Mutating a nanobody against an Actinomycetota DUF4440 domain-containing protein

The target is a DUF4440 domain-containing protein from Actinomycetota.

Target sequence: MDATAGIHEGNEKFKRAVREADSATPPSLYTRDGKILPPNADAVSGSDSIADFWESFFELGITEARPVTQEVIPMGEYALEVGEFSVFSKDDLVDRGKIMVLWKKEDGVWKMHRDTWNSSVPLPEP

Starting nanobody: QVQLQESGGGLVQPGGSLRLSCAASGDIYFLSVAGWYRQAPGHQRELVAVKRLFFGENYTESVKGRFTISRDNARKMVYLQMNSLKPEDTAVYYCNAIRLSEDDGEIEEYDYWGQGTQVTVSS

The predicted pose of the binder on its target:
Amino acid sequence: MDATAGIHEGNEKFKRAVREADSATPPSLYTRDGKILPPNADAVSGSDSIADFWESFFELGITEARPVTQEVIPMGEYALEVGEFSVFSKDDLVDRGKIMVLWKKEDGVWKMHRDTWNSSVPLPEP
Amino acid sequence: QVQLQESGGGLVQPGGSLRLSCAASGDIYFLSVAGWYRQAPGHQRELVAVKRLFFGENYTESVKGRFTISRDNARKMVYLQMNSLKPEDTAVYYCNAIRLSEDDGEIEEYDYWGQGTQVTVSS
Repeated sequence: MDATAGIHEGNEKFKRAVREADSATPPSLYTRDGKILPPNADAVSGSDSIADFWESFFELGITEARPVTQEVIPMGEYALEVGEFSVFSKDDLVDRGKIMVLWKKEDGVWKMHRDTWNSSVPLPEP
Repeated sequence: QVQLQESGGGLVQPGGSLRLSCAASGDIYFLSVAGWYRQAPGHQRELVAVKRLFFGENYTESVKGRFTISRDNARKMVYLQMNSLKPEDTAVYYCNAIRLSEDDGEIEEYDYWGQGTQVTVSS
């Protein structure tokens, strides 16, 4: 499966997990040594910590995430995805921004290796 | 029309605590960024604390370690816990929120302000 198709499949699984508030599936969407690199927080690694991270995210009331891939740069067993995201609580848009995700083919399956994003909504400064 | 209503202000002794609350009403959607500002007589309104829905908050230096902003997203409430209050914290405190809206694929930002609640720290 080429990287674009693998990334699409992975993103669809993630979108479903968010809609279902399923924190048990997301760890399997990351590589064995995959990391979540959230803004303003420490990196998250390990299956249990990744599950806990997404559970806390769902507990904030998020019911939908819409990643939109804009670019895929294949690099052999790796691929770089650049795109945008929007997140919703029911029908309310609550955040939007940019993603850059390094994917890795692990055991024939494209998985998230380094998962990063940041908001495009300004945070006021003193 | 969205309205923000502050509550919890009052008169306290130095070293005391107050918890300010802000409730959103009307045609409200969840708030991407929420915050508290304050204005003392003869001064410009200043940022006190601001919090994103996810990951990120900021405080003006003079309140760090004493004030904590928090949100109850299910109830669409924003709080400011103010501890170790000082006379210089005396001001009208305003709730502020930024709502995002999508119209024709365009993302728009709307600012909303409450009417203010007085906090007075006696000396």

All structures and binding effects here are computed predictions, not measurements.

In round 1, with p.Phe54Arg/p.Gly56Pro in the nanobody's CDR2, predicted binding comes out far weaker than for the starting sequence, which remains the working design. Phe54 lies against target Phe57, Leu60, Ile62 and Val87, a greasy patch that probably suits arginine poorly, and proline may strain the loop. The mutant cannot be placed reliably, so both explanations are inferences.

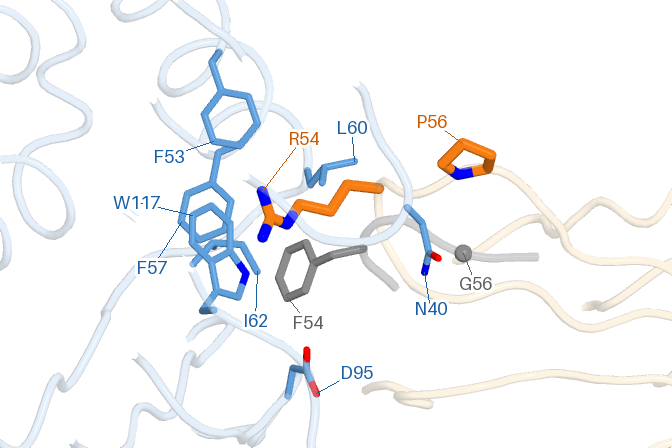
p.Phe54Arg/p.Gly56Pro near target Asn40, Phe57 and Ile62, with old side chains gray, new ones orange and target residues blue. In every panel, a dashed line is a polar contact in that particular model; the text counts only contacts that most of the models share.

Round 2's p.Tyr29Leu/p.Phe30Ser/p.Phe54Tyr mutant is expected to bind more avidly than the working design. Tyr54 keeps much of the greasy patch and adds a hydrogen bond to target Asp95. In CDR1, Ser30 trades packing on target Val94 for a hydrogen bond to target Ser89, while position 29 stays peripheral. No single mutation can take the credit, and all three carry forward.

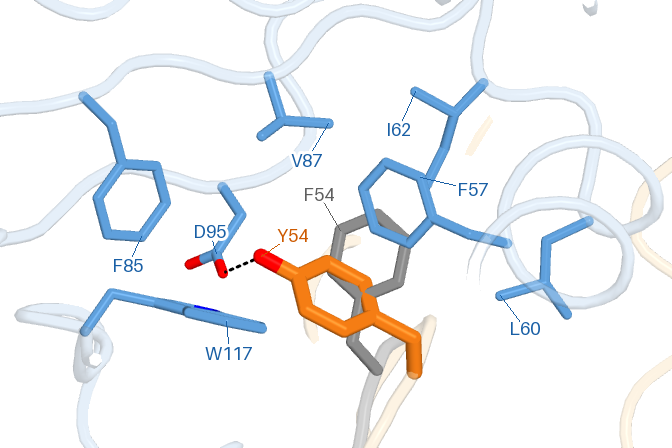
p.Phe54Tyr among target Phe57, Leu60, Ile62 and Asp95.

In round 3, the modelled grip of the p.Ser32Tyr/p.Arg52Leu/p.Tyr59Phe variant loosens sharply. In CDR2, Leu52 still touches target Leu123 but lacks arginine's hydrogen bonds to target Ser119 and the Val121 backbone. CDR1's Tyr32 reaches that serine instead, giving up a bond to the target's Val94 backbone. Position 59 hardly participates, so the lost bonds are the likelier cause. The variant is dropped.

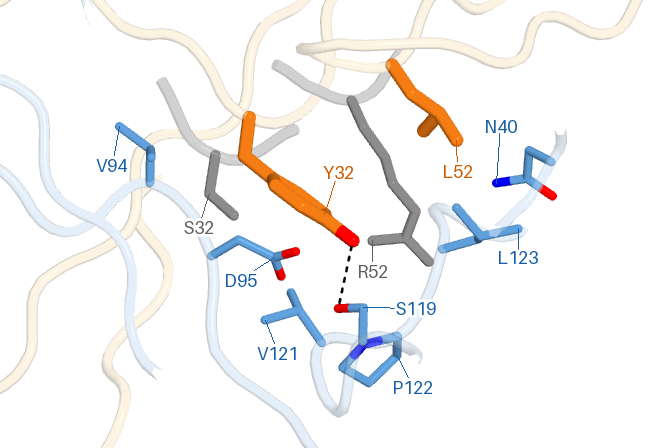
p.Ser32Tyr/p.Arg52Leu beside target Val94, Ser119 and Val121.

For this binder, round 4's p.Leu29Asp/p.Tyr54Leu is predicted to help binding, and it becomes the working design. Where Leu29 only grazed the target's Ser89 to Asp92 turn, Asp29 settles against it with hydrogen bonds, apparently tolerating the like charges of target Asp91 and Asp92. Leu54 gives up tyrosine's hydrogen bond but fits against the nonpolar target residues Phe57, Ile62, Val87 and Val94.

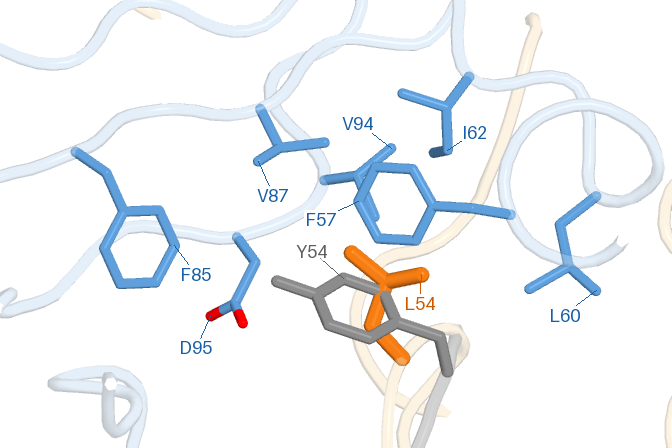
p.Tyr54Leu among target Phe57, Ile62, Val87 and Val94.

Model output for round 5, p.Ile28Val/p.Asp29Ser/p.Leu100Asn, shows essentially unaltered binding, so nothing is kept. Position 28 has little contact either way, and Ser29 lets go of the turn. In CDR3, Asn100 exchanges packing on target Leu93 and Val121 for a backbone hydrogen bond to that leucine, while binder Glu102 gains one to target Asp91. Gains and losses may cancel.

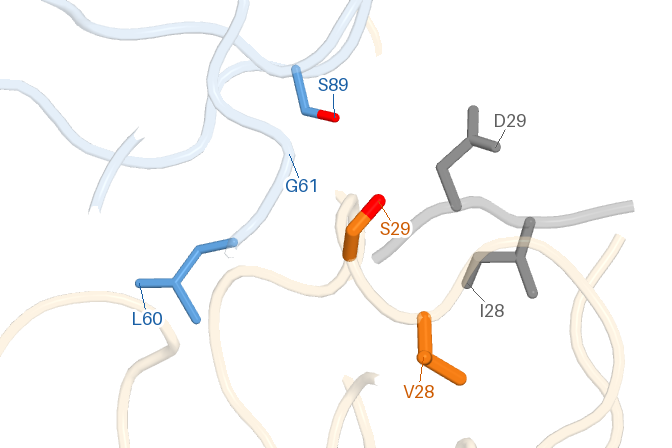
p.Ile28Val/p.Asp29Ser near target Leu60, Gly61 and Ser89, with the old binder overlaid on the new pose.

The predicted outcome of round 6, p.Ser30Thr/p.Arg52Pro/p.Leu100Val, is a large loss of binding, and the working design stands. No trustworthy complex is available to explain it. Proline cannot reproduce Arg52's hydrogen bonds, which makes it a suspect, but the other two mutations may contribute.

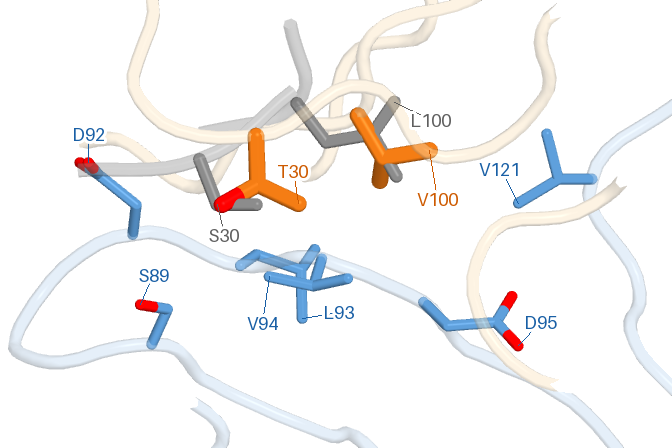
p.Ser30Thr/p.Leu100Val near target Asp92, Leu93 and Val121.

With p.Ser30Phe/p.Val33Ile in round 7, computed binding comes out about equal to the working design. In CDR1, the longer Ile33 rests on target Leu123 and Pro124, which valine only brushed. Phe30 finds no lasting partner, however, and backbone bonds from positions 29 and 30 to target Asp92 disappear, perhaps offsetting the new packing. The pair is set aside.

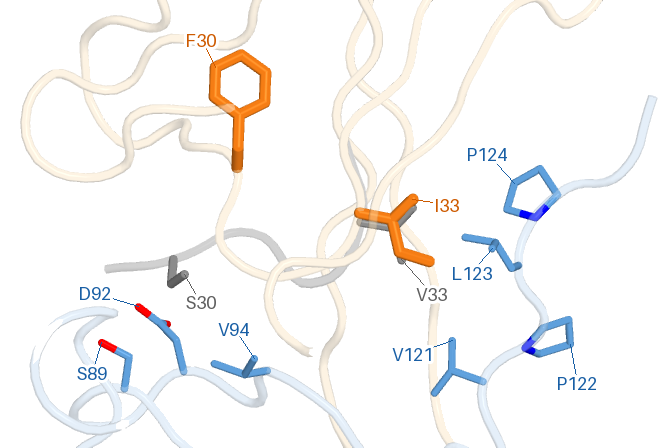
p.Ser30Phe/p.Val33Ile near target Asp92, Leu123 and Pro124.

Round 8's p.Arg52Ile/p.Leu54Ile/p.Tyr59Ile mutant is expected to bind far less avidly than the working design and is discarded. Its placement is too uncertain to read contacts from. Isoleucine cannot supply Arg52's side-chain hydrogen bonds, and three new beta-branched residues might also distort CDR2.

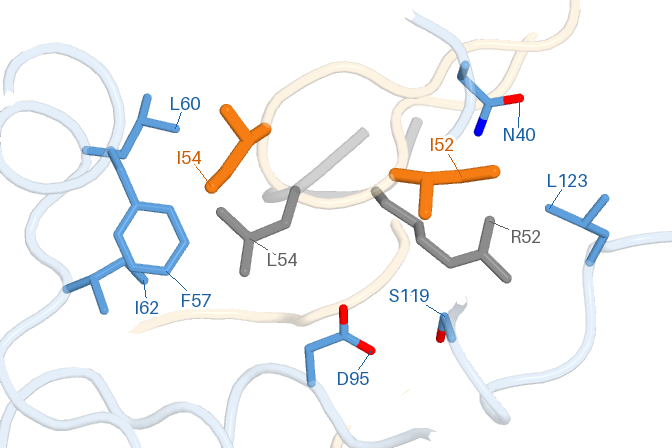
p.Arg52Ile/p.Leu54Ile near target Phe57, Ser119 and Leu123.

In round 9, the predicted grip of the p.Val33Ile/p.Asn58Arg/p.Leu100Met variant tightens. CDR2's Arg58 retains asparagine's hydrogen bond to the target's Pro124 backbone, and its length and charge add a bond to the Leu123 backbone, packing on Pro126 and a salt bridge with Glu125, all in the target's tail. Ile33 again leans on that tail. Met100 keeps leucine's packing and adds a backbone bond to target Leu93. All three enter the working design, their separate contributions unresolved.

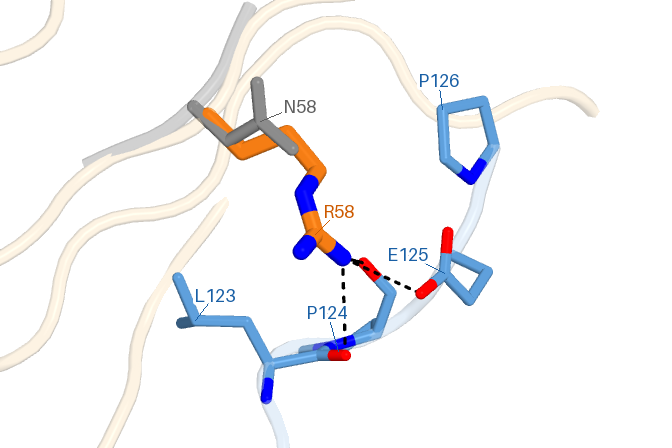
p.Asn58Arg alongside target Leu123, Pro124, Glu125 and Pro126.

For this binder, round 10's p.Asp29Asn/p.Gly56Pro/p.Ile107Pro greatly hinders predicted binding and is not kept. Asn29 holds only Asp92 of the target's turn, and CDR3's Pro107 loses target Leu93. Pro56 gains contact with target Asn40, but binder Ile33 and Val50 slip off target Leu123 and binder Ser32 loses its hydrogen bond, suggesting a wider shift.

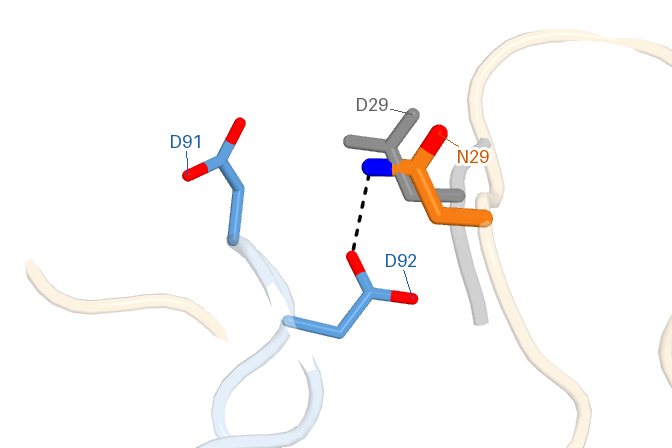
p.Asp29Asn beside target Asp91 and Asp92, with the old binder overlaid on the new pose.

Model output for round 11, p.Ser30Phe/p.Arg58Asp/p.Glu102Leu, shows impaired binding. Asp58 forfeits arginine's hydrogen bonds and salt bridge at the tail. CDR3's Leu102 touches target Phe88 and Leu93 but cannot pair with target Arg66 as glutamate did, and with Phe30 the backbone bonds to target Asp92 vanish again. Lost charge pairing plausibly contributes, and the working design is unchanged.

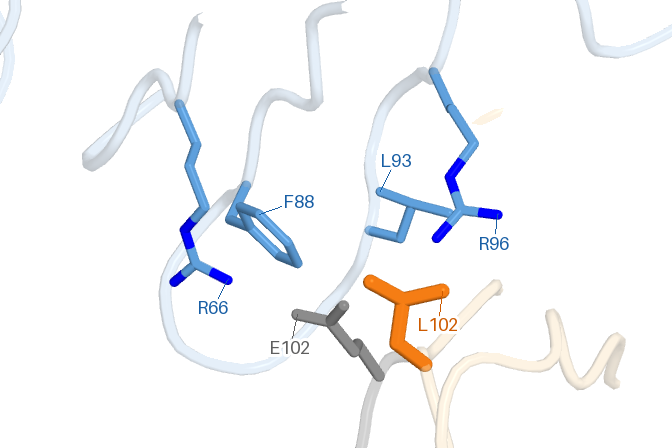
p.Glu102Leu near target Arg66, Phe88 and Leu93.

The computed outcome of round 12, p.Phe55Tyr/p.Met100Leu/p.Ile107Val, is a loss of binding. CDR2's Phe55 nestles among target Pro38, Pro39, Ala41, Phe53, Phe57 and Trp117. Tyrosine surrenders most of that packing for hydrogen bonds to target Asp95 and Trp117, probably a poor trade in so nonpolar a pocket. Leu100 also loses the backbone bond to target Leu93, while Val107 keeps isoleucine's partners. None carries forward.

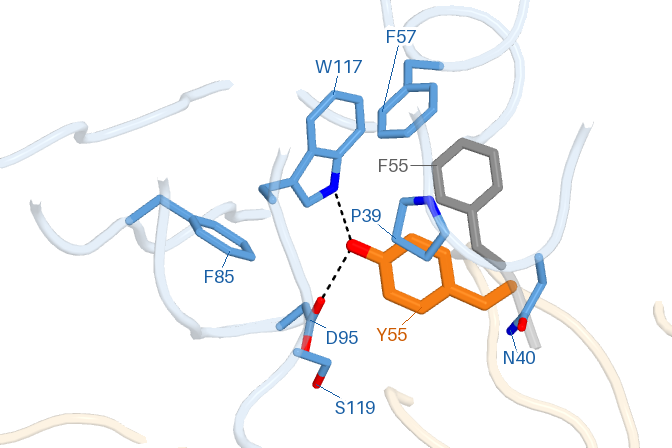
p.Phe55Tyr among target Pro39, Phe57, Asp95 and Trp117.

With p.Ser30Phe/p.Arg52Pro/p.Phe55Tyr in round 13, predicted binding comes out far weaker than for the working design, which stays. Pro52 touches target Leu123 but makes neither of arginine's hydrogen bonds, Tyr55 again sheds pocket contacts, and Phe30 swaps a backbone bond for packing around target Leu60 and Ser89. The severity fits the earlier Arg52 replacements.

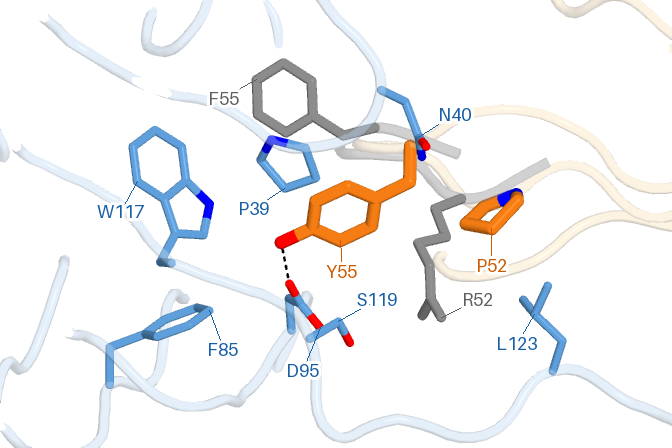
p.Arg52Pro/p.Phe55Tyr near target Pro39, Asp95, Ser119 and Leu123.

Round 14's p.Ser30Thr/p.Leu53Ser/p.Ser101Asn mutant is predicted to bind less avidly than the working design and is dropped. Thr30 preserves the backbone bond to target Asp92, and CDR3's position 101 remains marginal. The likelier cost is in CDR2, where small, polar Ser53 no longer covers target Val94 as leucine did.

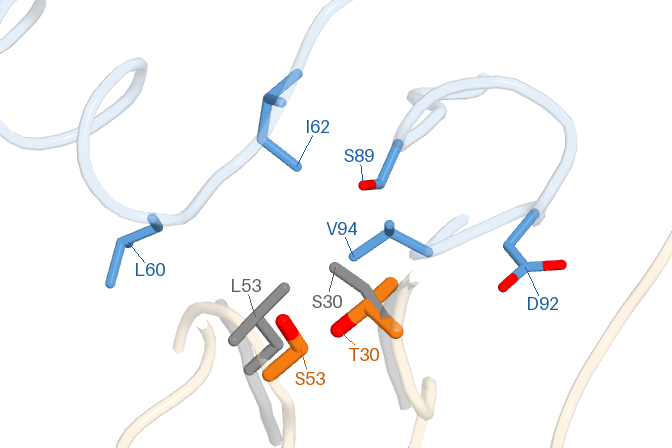
p.Ser30Thr/p.Leu53Ser near target Ser89, Asp92 and Val94.

In round 15, the modelled grip of the p.Phe55Tyr/p.Glu102Leu variant loosens, so neither mutation is kept. Tyr55 once more trades aromatic packing for hydrogen bonds, and Leu102 stays on target Phe88 without the salt bridge to target Arg66. A new salt bridge between binder Arg52 and target Asp95 apparently cannot compensate.

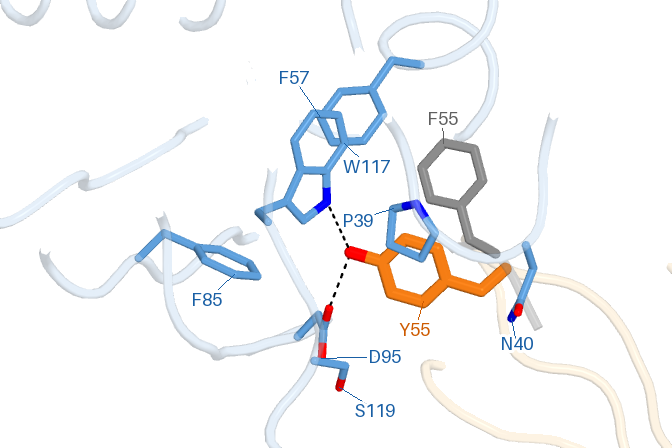
p.Phe55Tyr beside target Pro39, Asn40, Asp95 and Trp117.

For this binder, round 16's p.Gly56Pro/p.Met100Leu is predicted to hinder binding severely and is rejected. Leu100 holds target Leu93 but loses target Val121. As in round 10, Pro56 meets target Asn40 while binder Ser32 loses its bond to target Val94 and binder Ile33 leaves target Leu123. The repetition suggests that glycine permits a CDR2 shape that proline cannot adopt.

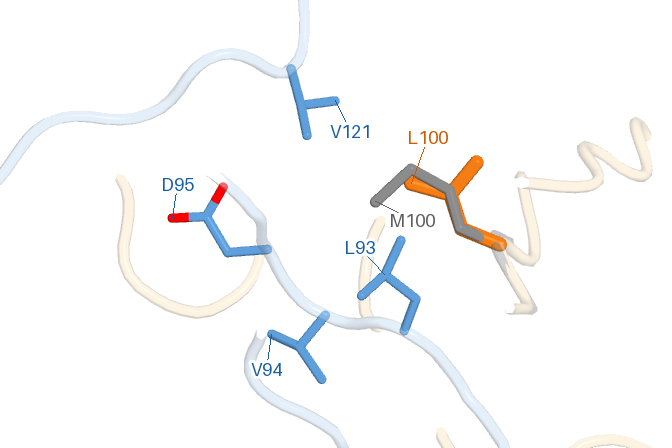
p.Met100Leu near target Leu93, Val94 and Val121.

The best design overall comes from round 9 and is predicted to bind far better than the start. It carries p.Tyr29Asp/p.Phe30Ser/p.Val33Ile/p.Phe54Leu/p.Asn58Arg/p.Leu100Met.

Final sequence: QVQLQESGGGLVQPGGSLRLSCAASGDIDSLSIAGWYRQAPGHQRELVAVKRLLFGERYTESVKGRFTISRDNARKMVYLQMNSLKPEDTAVYYCNAIRMSEDDGEIEEYDYWGQGTQVTVSS

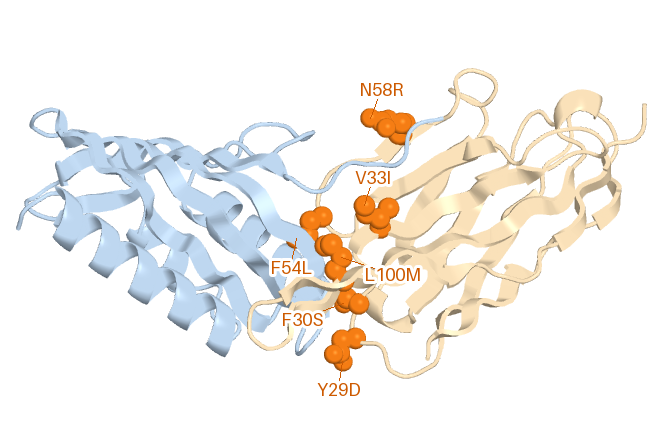
The final complex, with the target pale blue, the binder pale orange and side chains that differ from the start as orange spheres.

Against this target, the predictions favor a hydrophobic CDR2 tip, with Leu53 and Leu54 covering target Val94 and Phe57, and Phe55 filling the pocket by target Trp117. They favor long hydrogen-bond donors on either side: Arg52 for target Ser119 and Val121, and Arg58 for the tail around target Glu125. In CDR1, small polar Asp29, Ser30 and Ser32 suit the target's Ser89 to Val94 stretch, while Ile33 packs against the tail. In CDR3, nonpolar Met100 and Ile107 cover target Leu93, and acidic Glu102 pairs with target Arg66.

The predictions disfavor replacing binder Arg52 or putting proline at 56 most strongly. They also weigh against tyrosine at 55, serine at 53, aspartate at 58 and leucine at 102. Because mutations always come in groups here, these preferences are inferences, firmest where the same pattern recurs.